Q: The target is an Hpt domain-containing protein from Ramlibacter humi. What chemical problem does its binding site pose?

A: It is a mostly helical surface where flexible methionines and leucines lie among polar and charged side chains. A binder must cover the greasy parts without burying polar groups unpaired. All structures and binding changes here are computed predictions, not observations.

Q: The target sequence is: MKDTMPGCEGMLKLLALLPAPTRAQMVAMYRETLTSQLRSLQTAFEGFPGEELAPLVHKLAGSAAMMQDPDLSVPARAMERALRSGDGETAASHWPEVRAAAARTLVALEPF

The starting binder, a 93-residue minibinder, is: NPLSPEEIKEQIEDLEELVEEIKKAAEKNPKYKEDFEKAQKALDKLKEMEEKGEIDEEEYQKLLVIVLLIGWKVVKEAKKEKKKKGGKKGKKQ

Computed backbone of the complex, before any changes:
Amino acid sequence: MKDTMPGCEGMLKLLALLPAPTRAQMVAMYRETLTSQLRSLQTAFEGFPGEELAPLVHKLAGSAAMMQDPDLSVPARAMERALRSGDGETAASHWPEVRAAAARTLVALEPF
Amino acid sequence: NPLSPEEIKEQIEDLEELVEEIKKAAEKNPKYKEDFEKAQKALDKLKEMEEKGEIDEEEYQKLLVIVLLIGWKVVKEAKKEKKKKGGKKGKKQ
């Protein structure tokens, strides 16, 4: 059994237990929050690497963790740790992983 | 697949940060005062569960959802209000 592959299982279980109107509201708000946070990160990455990136990544990681979405929160935490240790090269290597995880999360949210 | 005690602690810390953002918004605009009080009350109950070591999963998730829905709504609306003020000022310059 490969139950460790989809890191979104906790999130999907949480959403499946909610009444349909509440579930739709949560999905809409998480999708909107992710999209906004990712846009901010992309802009910062293109203009101002370093200090501004760490707080932005921290918020993204926290949003994912609160939604029980470790597929996203784990690589986001790794990126945050690299930024806070001053290792911008390692942090930059995590950004594609974070984007890919976020894309998977957004796809996982589509049926709701 | 229930959260470990450490995962719950970390999640509550993240929720505390979100509730602090709601508090700051309520300090600037009283229309968020009720939202803050409701979110803080829910957070206090989550922390009480953690302190006792007795997690009722259904109640925990209900409280988590309350904090998230309020917090993300308030953050979005407060950000939108800042944009509205900034855009108006920028146009006059």

Binder L15 rests on target M66, and binder L68 on target M26 and M66. Do L15F and L68F together affect binding?

A: They seem to: predicted binding weakens greatly, and no reliable pose emerges. Two rigid rings may crowd the methionines, though this mutant cannot separate their effects.

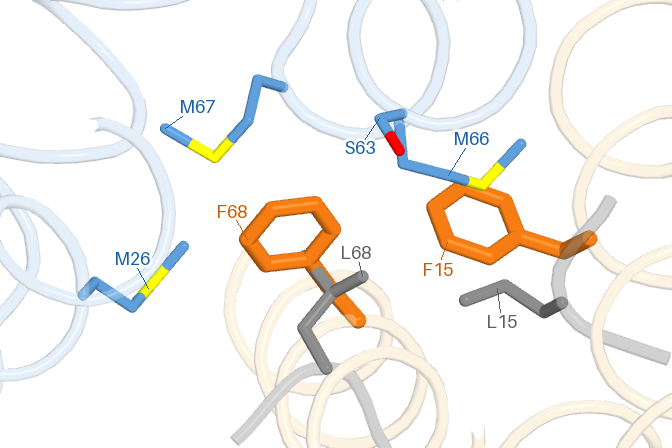
L15F and L68F near target M26, S63, M66 and M67, with old side chains gray, new ones orange and target residues blue. Dashes in these pictures mark polar contacts in a single prediction; the description keeps to bonds found in a majority of the models.

Q: Binder L64 touches target L14. Does L64I, paired with L68W, push affinity up or down?

A: Far down, in the model. I64 shifts to target M66, and W68 spreads over target M29, S63, M66 and M67. Binder Q11 loses its hold on M66, and binder Q61 leaves target L14. The large indole may be displacing its neighbours.

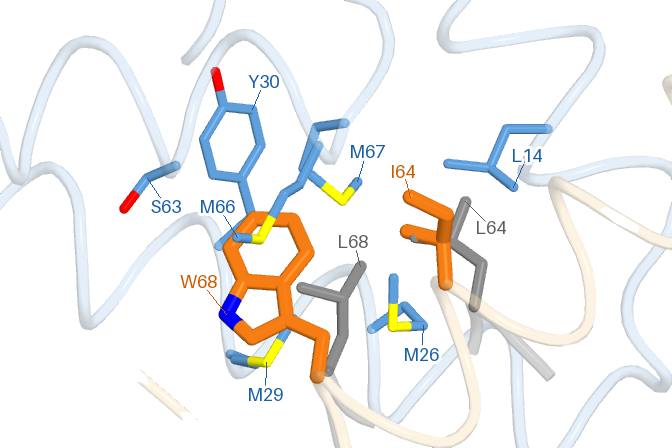
L64I and L68W near target L14, M26, M29 and M66.

Q: Binder L3, in a loop, only grazes target Q68. Before I order L3F, does it hurt binding?

A: No, it is predicted to be essentially neutral. The ring also just brushes Q68, so it probably buries little extra surface.

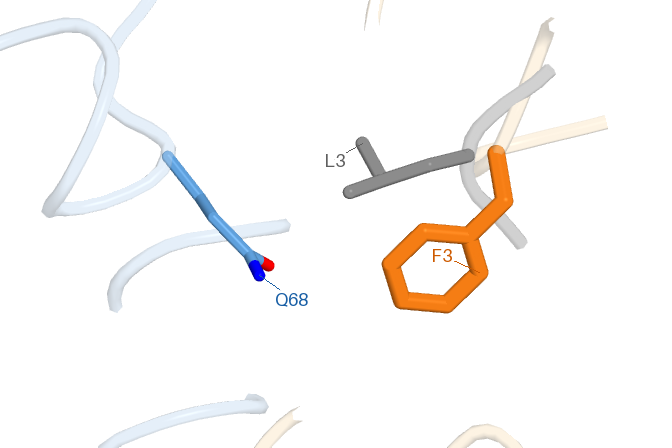
L3F beside target Q68.

Q: Is L68F alone, at the contact with target M26 and M66, favourable or unfavourable?

A: Strongly unfavourable by prediction, with no dependable complex. This substitution suffices to spoil the fit, suggesting too little room for an aromatic ring.

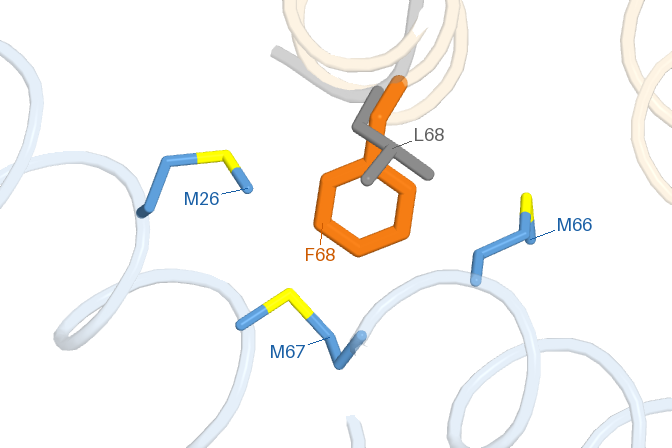
L68F near target M26, M66 and M67.

Q: Binder V65 touches target L18 and M26, while binder W72 covers target M29, Y30, S63 and M67. Are V65I and W72N tolerated together?

A: No, much of the predicted affinity is lost, and the pose is uncertain. A small amide probably cannot replace the indole's broad surface, but V65I may contribute too.

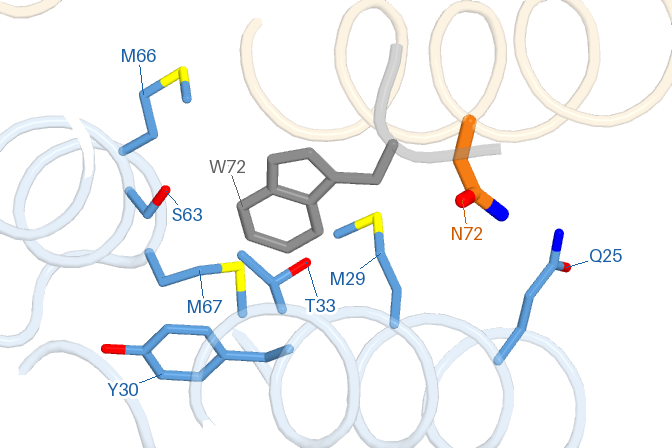
W72N near target M29, Y30, S63 and M67.

Q: Binder L69 lies against target Q25 and M26. Does L69E affect binding?

A: It appears to: modelled binding weakens. The glutamate scarcely reaches target Q25, M26 and M29. A charge with no partner probably prefers water to this partly greasy surface.

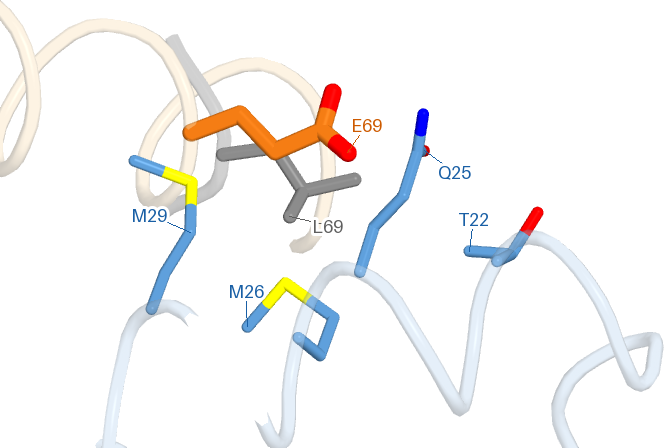
L69E near target Q25, M26 and M29.

Q: Those leucines, binder L68 and L69, both touch target M26. Which way does L68F with L69M move affinity?

A: Sharply down, the prediction says, without a trustworthy pose. L68F does that alone, so we learn only that methionine does not rescue it.

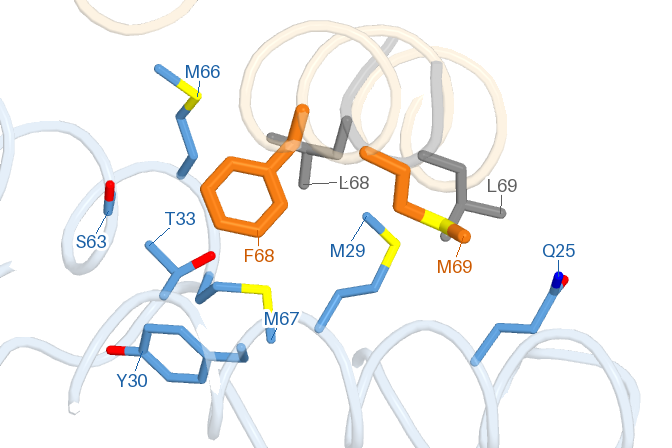
L68F and L69M near target Q25, M29, M66 and M67.

Q: Would W72R, replacing the indole on target M29, Y30, S63 and M67, hurt binding?

A: Yes, predicted binding suffers badly, and the binder finds no convincing placement. Arginine is long and flat-tipped, but it likely brings charge where a broad nonpolar face is needed.

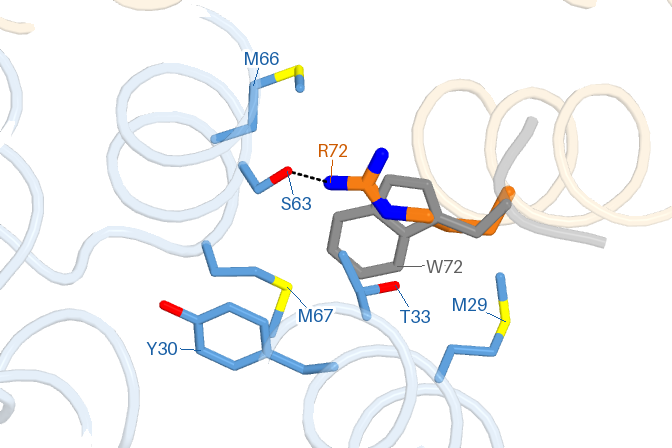
W72R near target M29, Y30, S63 and M67.

Q: Is L69P, at the contact with target Q25 and M26, favourable or unfavourable?

A: Unfavourable, as computed. Proline touches target T22 and M26, while binder Q11 trades its contacts with target M66 for a hydrogen bond to target Q68. Lacking a backbone NH, proline may distort the binder's third helix.

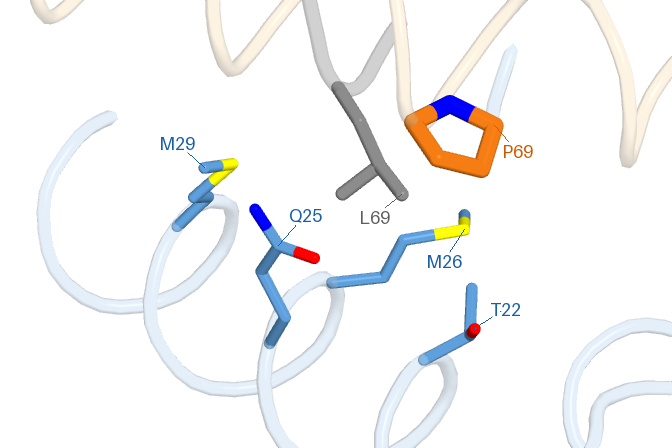
L69P near target T22, Q25 and M26.

Q: Binder E10 forms a salt bridge with target R77. Is E10M tolerated alongside L69F, at the contact with target Q25 and M26?

A: No, predicted affinity falls. M10 leans on R77 without the charge pairing, F69 touches target Q25, M26 and M29, and binder L68 adds target M67. Wider contact need not mean better fit, but neither substitution is isolated here.

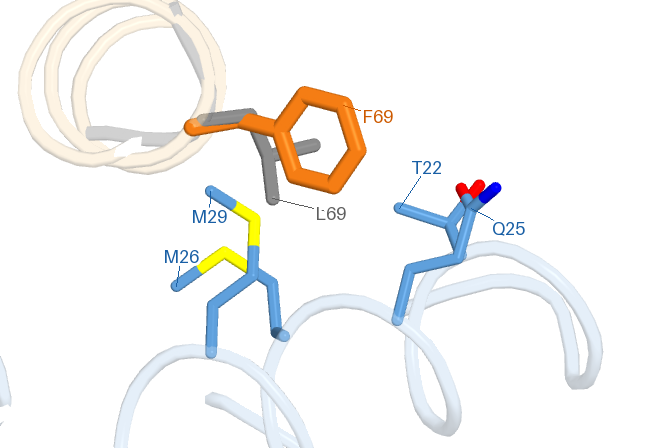
L69F near target Q25, M26 and M29.

Q: Does L64K, replacing the leucine against target L14, affect binding?

A: It seems to: predicted binding improves greatly, and this mutant becomes the baseline. K64 lies along target M66 and hydrogen-bonds to its backbone and to target Q68. Binder E58 gains target L17 and binder W72 gains target T33, although binder Q11 loses its bond to the M66 backbone. Lysine probably suits this boundary because its carbon chain covers methionine while its amine reaches polar acceptors.

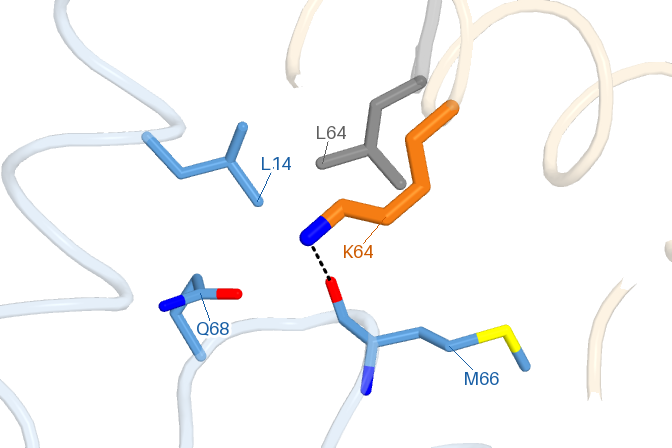
L64K near target L14, M66 and Q68.

Q: In this baseline, binder D14 hydrogen-bonds to target H58, touches target M66 and pairs with target R77. Binder L68 still meets target M26 and M66. Does D14H with L68V push affinity up or down?

A: Up, in the model, so both join K64 in the baseline. H14 gives up those polar bonds and lies against target H58, G62 and M66, while V68 keeps both methionines. Binder L3, E10 and Q11 add packing on target Q68, R77 and A65, respectively. The ring may fill space above the glycine, and valine may ease crowding, but the credit cannot be divided.

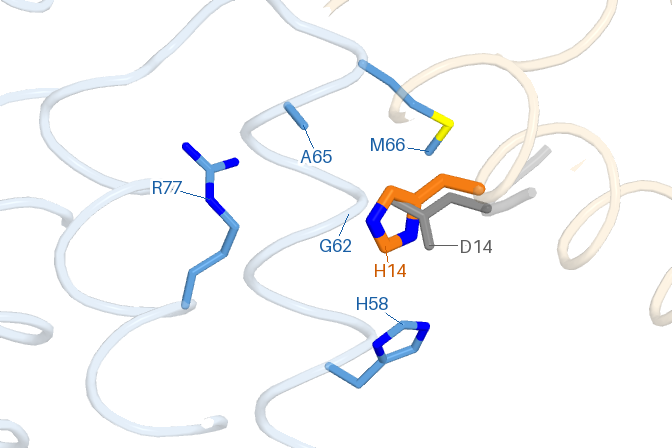
D14H near target H58, G62, M66 and R77.

Q: Binder L69 now touches target Q25, M26 and M29. Does L69Q hurt binding?

A: No, the prediction is about level, and leucine stays. Q69 keeps M26 and hydrogen-bonds to Q25, though binder Q11 slips off target M66. The new bond may offset the lost packing, without the charge that glutamate brings.

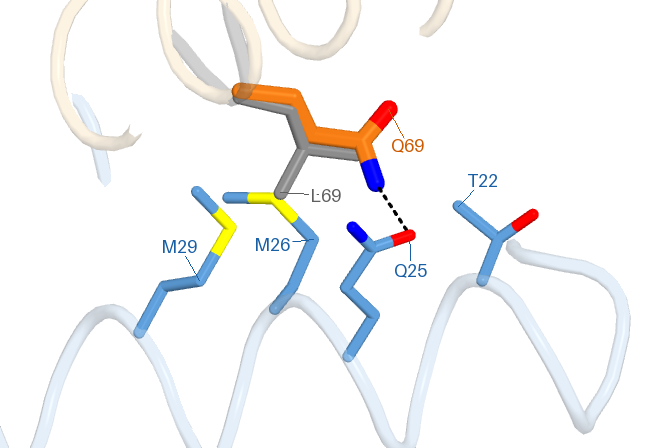
L69Q near target Q25, M26 and M29.

Q: Binder E58 rests on target L17. Is E58D favourable or unfavourable?

A: Neither; it looks neutral in the model. The shorter acid still reaches L17, so length seems to matter little. E58 stays.

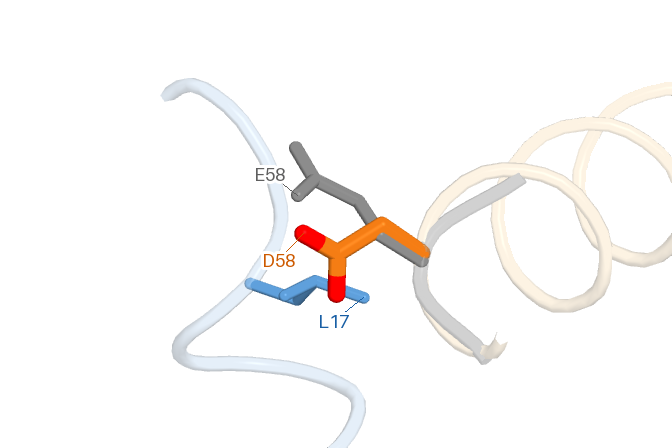
E58D beside target L17.

Q: Binder E10 both lies against target R77 and pairs with its charge. Is E10M tolerated alone?

A: Yes, with predicted affinity about unchanged, and the baseline stands. Methionine keeps the packing, so the salt bridge appears dispensable. Binder Q11 leaves target M66 and replaces binder Q61 in bonding to target Q68. This points to L69F as the earlier pair's liability, although the baseline differs.

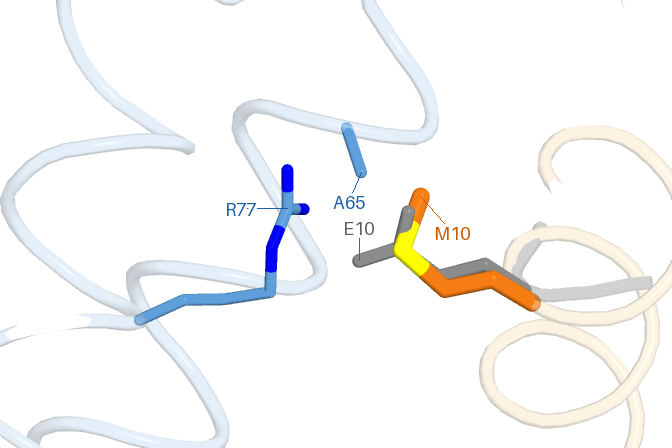
E10M near target A65 and R77.

Q: Binder E17 touches and hydrogen-bonds to target H58, and binder K64 links target M66 and Q68. Do E17R and K64Y together affect binding?

A: They seem to: computed binding weakens drastically, leaving no credible pose. Tyrosine may be too bulky to mimic lysine, and arginine reverses the charge beside H58. Either could be responsible.

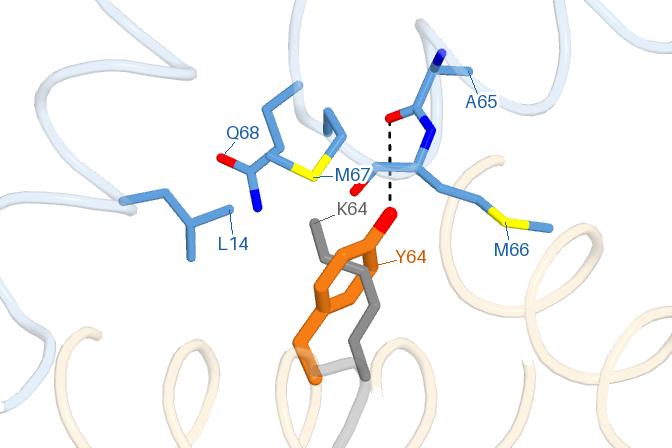
K64Y near target L14, M66 and Q68.

Q: Binder E57 only skims target Q68. Does E57A move affinity up or down?

A: Neither direction, by prediction. Alanine makes no lasting target contact, and there was probably little to lose. The baseline keeps E57.

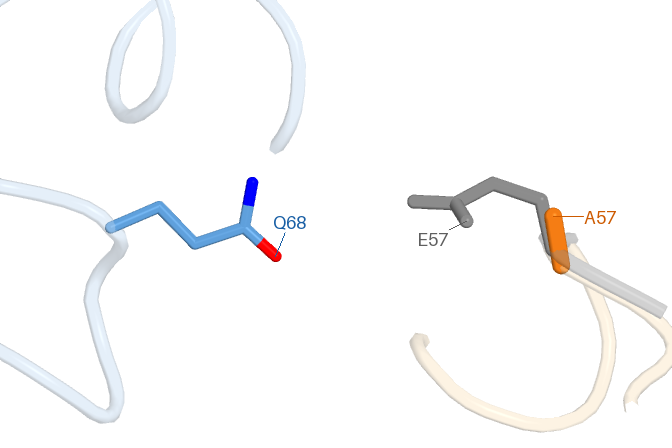
E57A beside target Q68.

Q: Binder K76 forms a salt bridge with target E32. Does K76H hurt binding?

A: No, it is expected to be essentially neutral, and lysine stays. Histidine touches E32 and hydrogen-bonds to it, which apparently makes up for the charge pair.

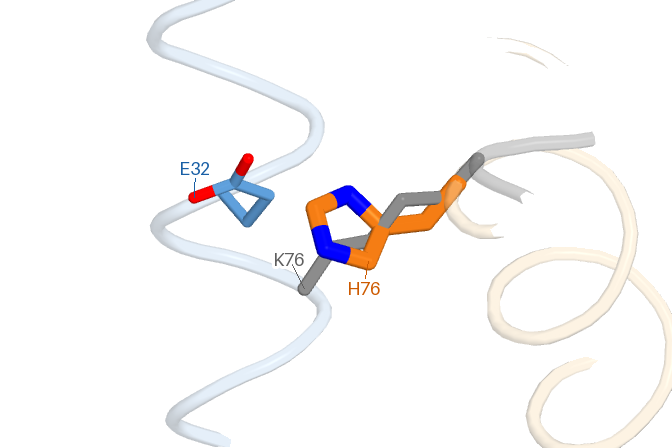
K76H beside target E32.

Q: Which design comes out best overall?

A: The one carrying D14H, L64K and L68V. It is predicted to bind far better than the start, with a confidently modelled interface.

Its sequence is: NPLSPEEIKEQIEHLEELVEEIKKAAEKNPKYKEDFEKAQKALDKLKEMEEKGEIDEEEYQKLKVIVVLIGWKVVKEAKKEKKKKGGKKGKKQ

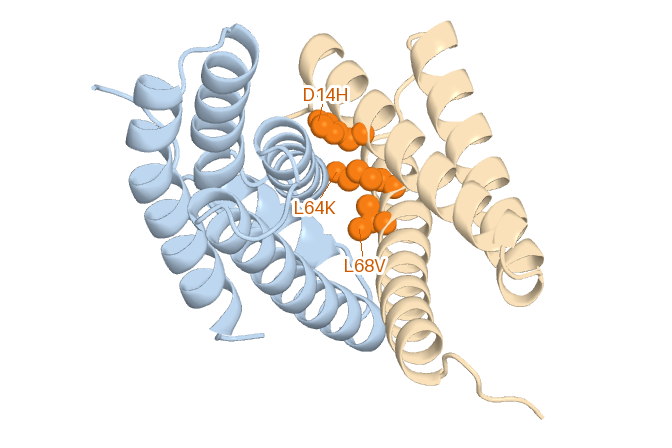
The final complex, with the target pale blue, the binder pale orange and side chains that differ from the start as orange spheres.

Q: What does this target want from a binder?

A: The predictions favour a close fit to its methionines, with polar bonds around them. Keep binder W72 over target M29, Y30 and M67. Use a compact aliphatic residue at binder 68, between target M26 and M66, and lysine at binder 64 to reach the M66 backbone and target Q68. Histidine at binder 14 is favoured together with V68. Binder L15, E17 and V65 also line the interface, but are never varied alone.

Binder 69 accepts leucine or glutamine, while binder 3, 10, 57, 58 and 76 each tolerate the one alternative tried. The predictions argue against aromatics at binder 68, against replacing W72 with a polar or charged residue, and against glutamate, proline and probably phenylalanine at binder 69.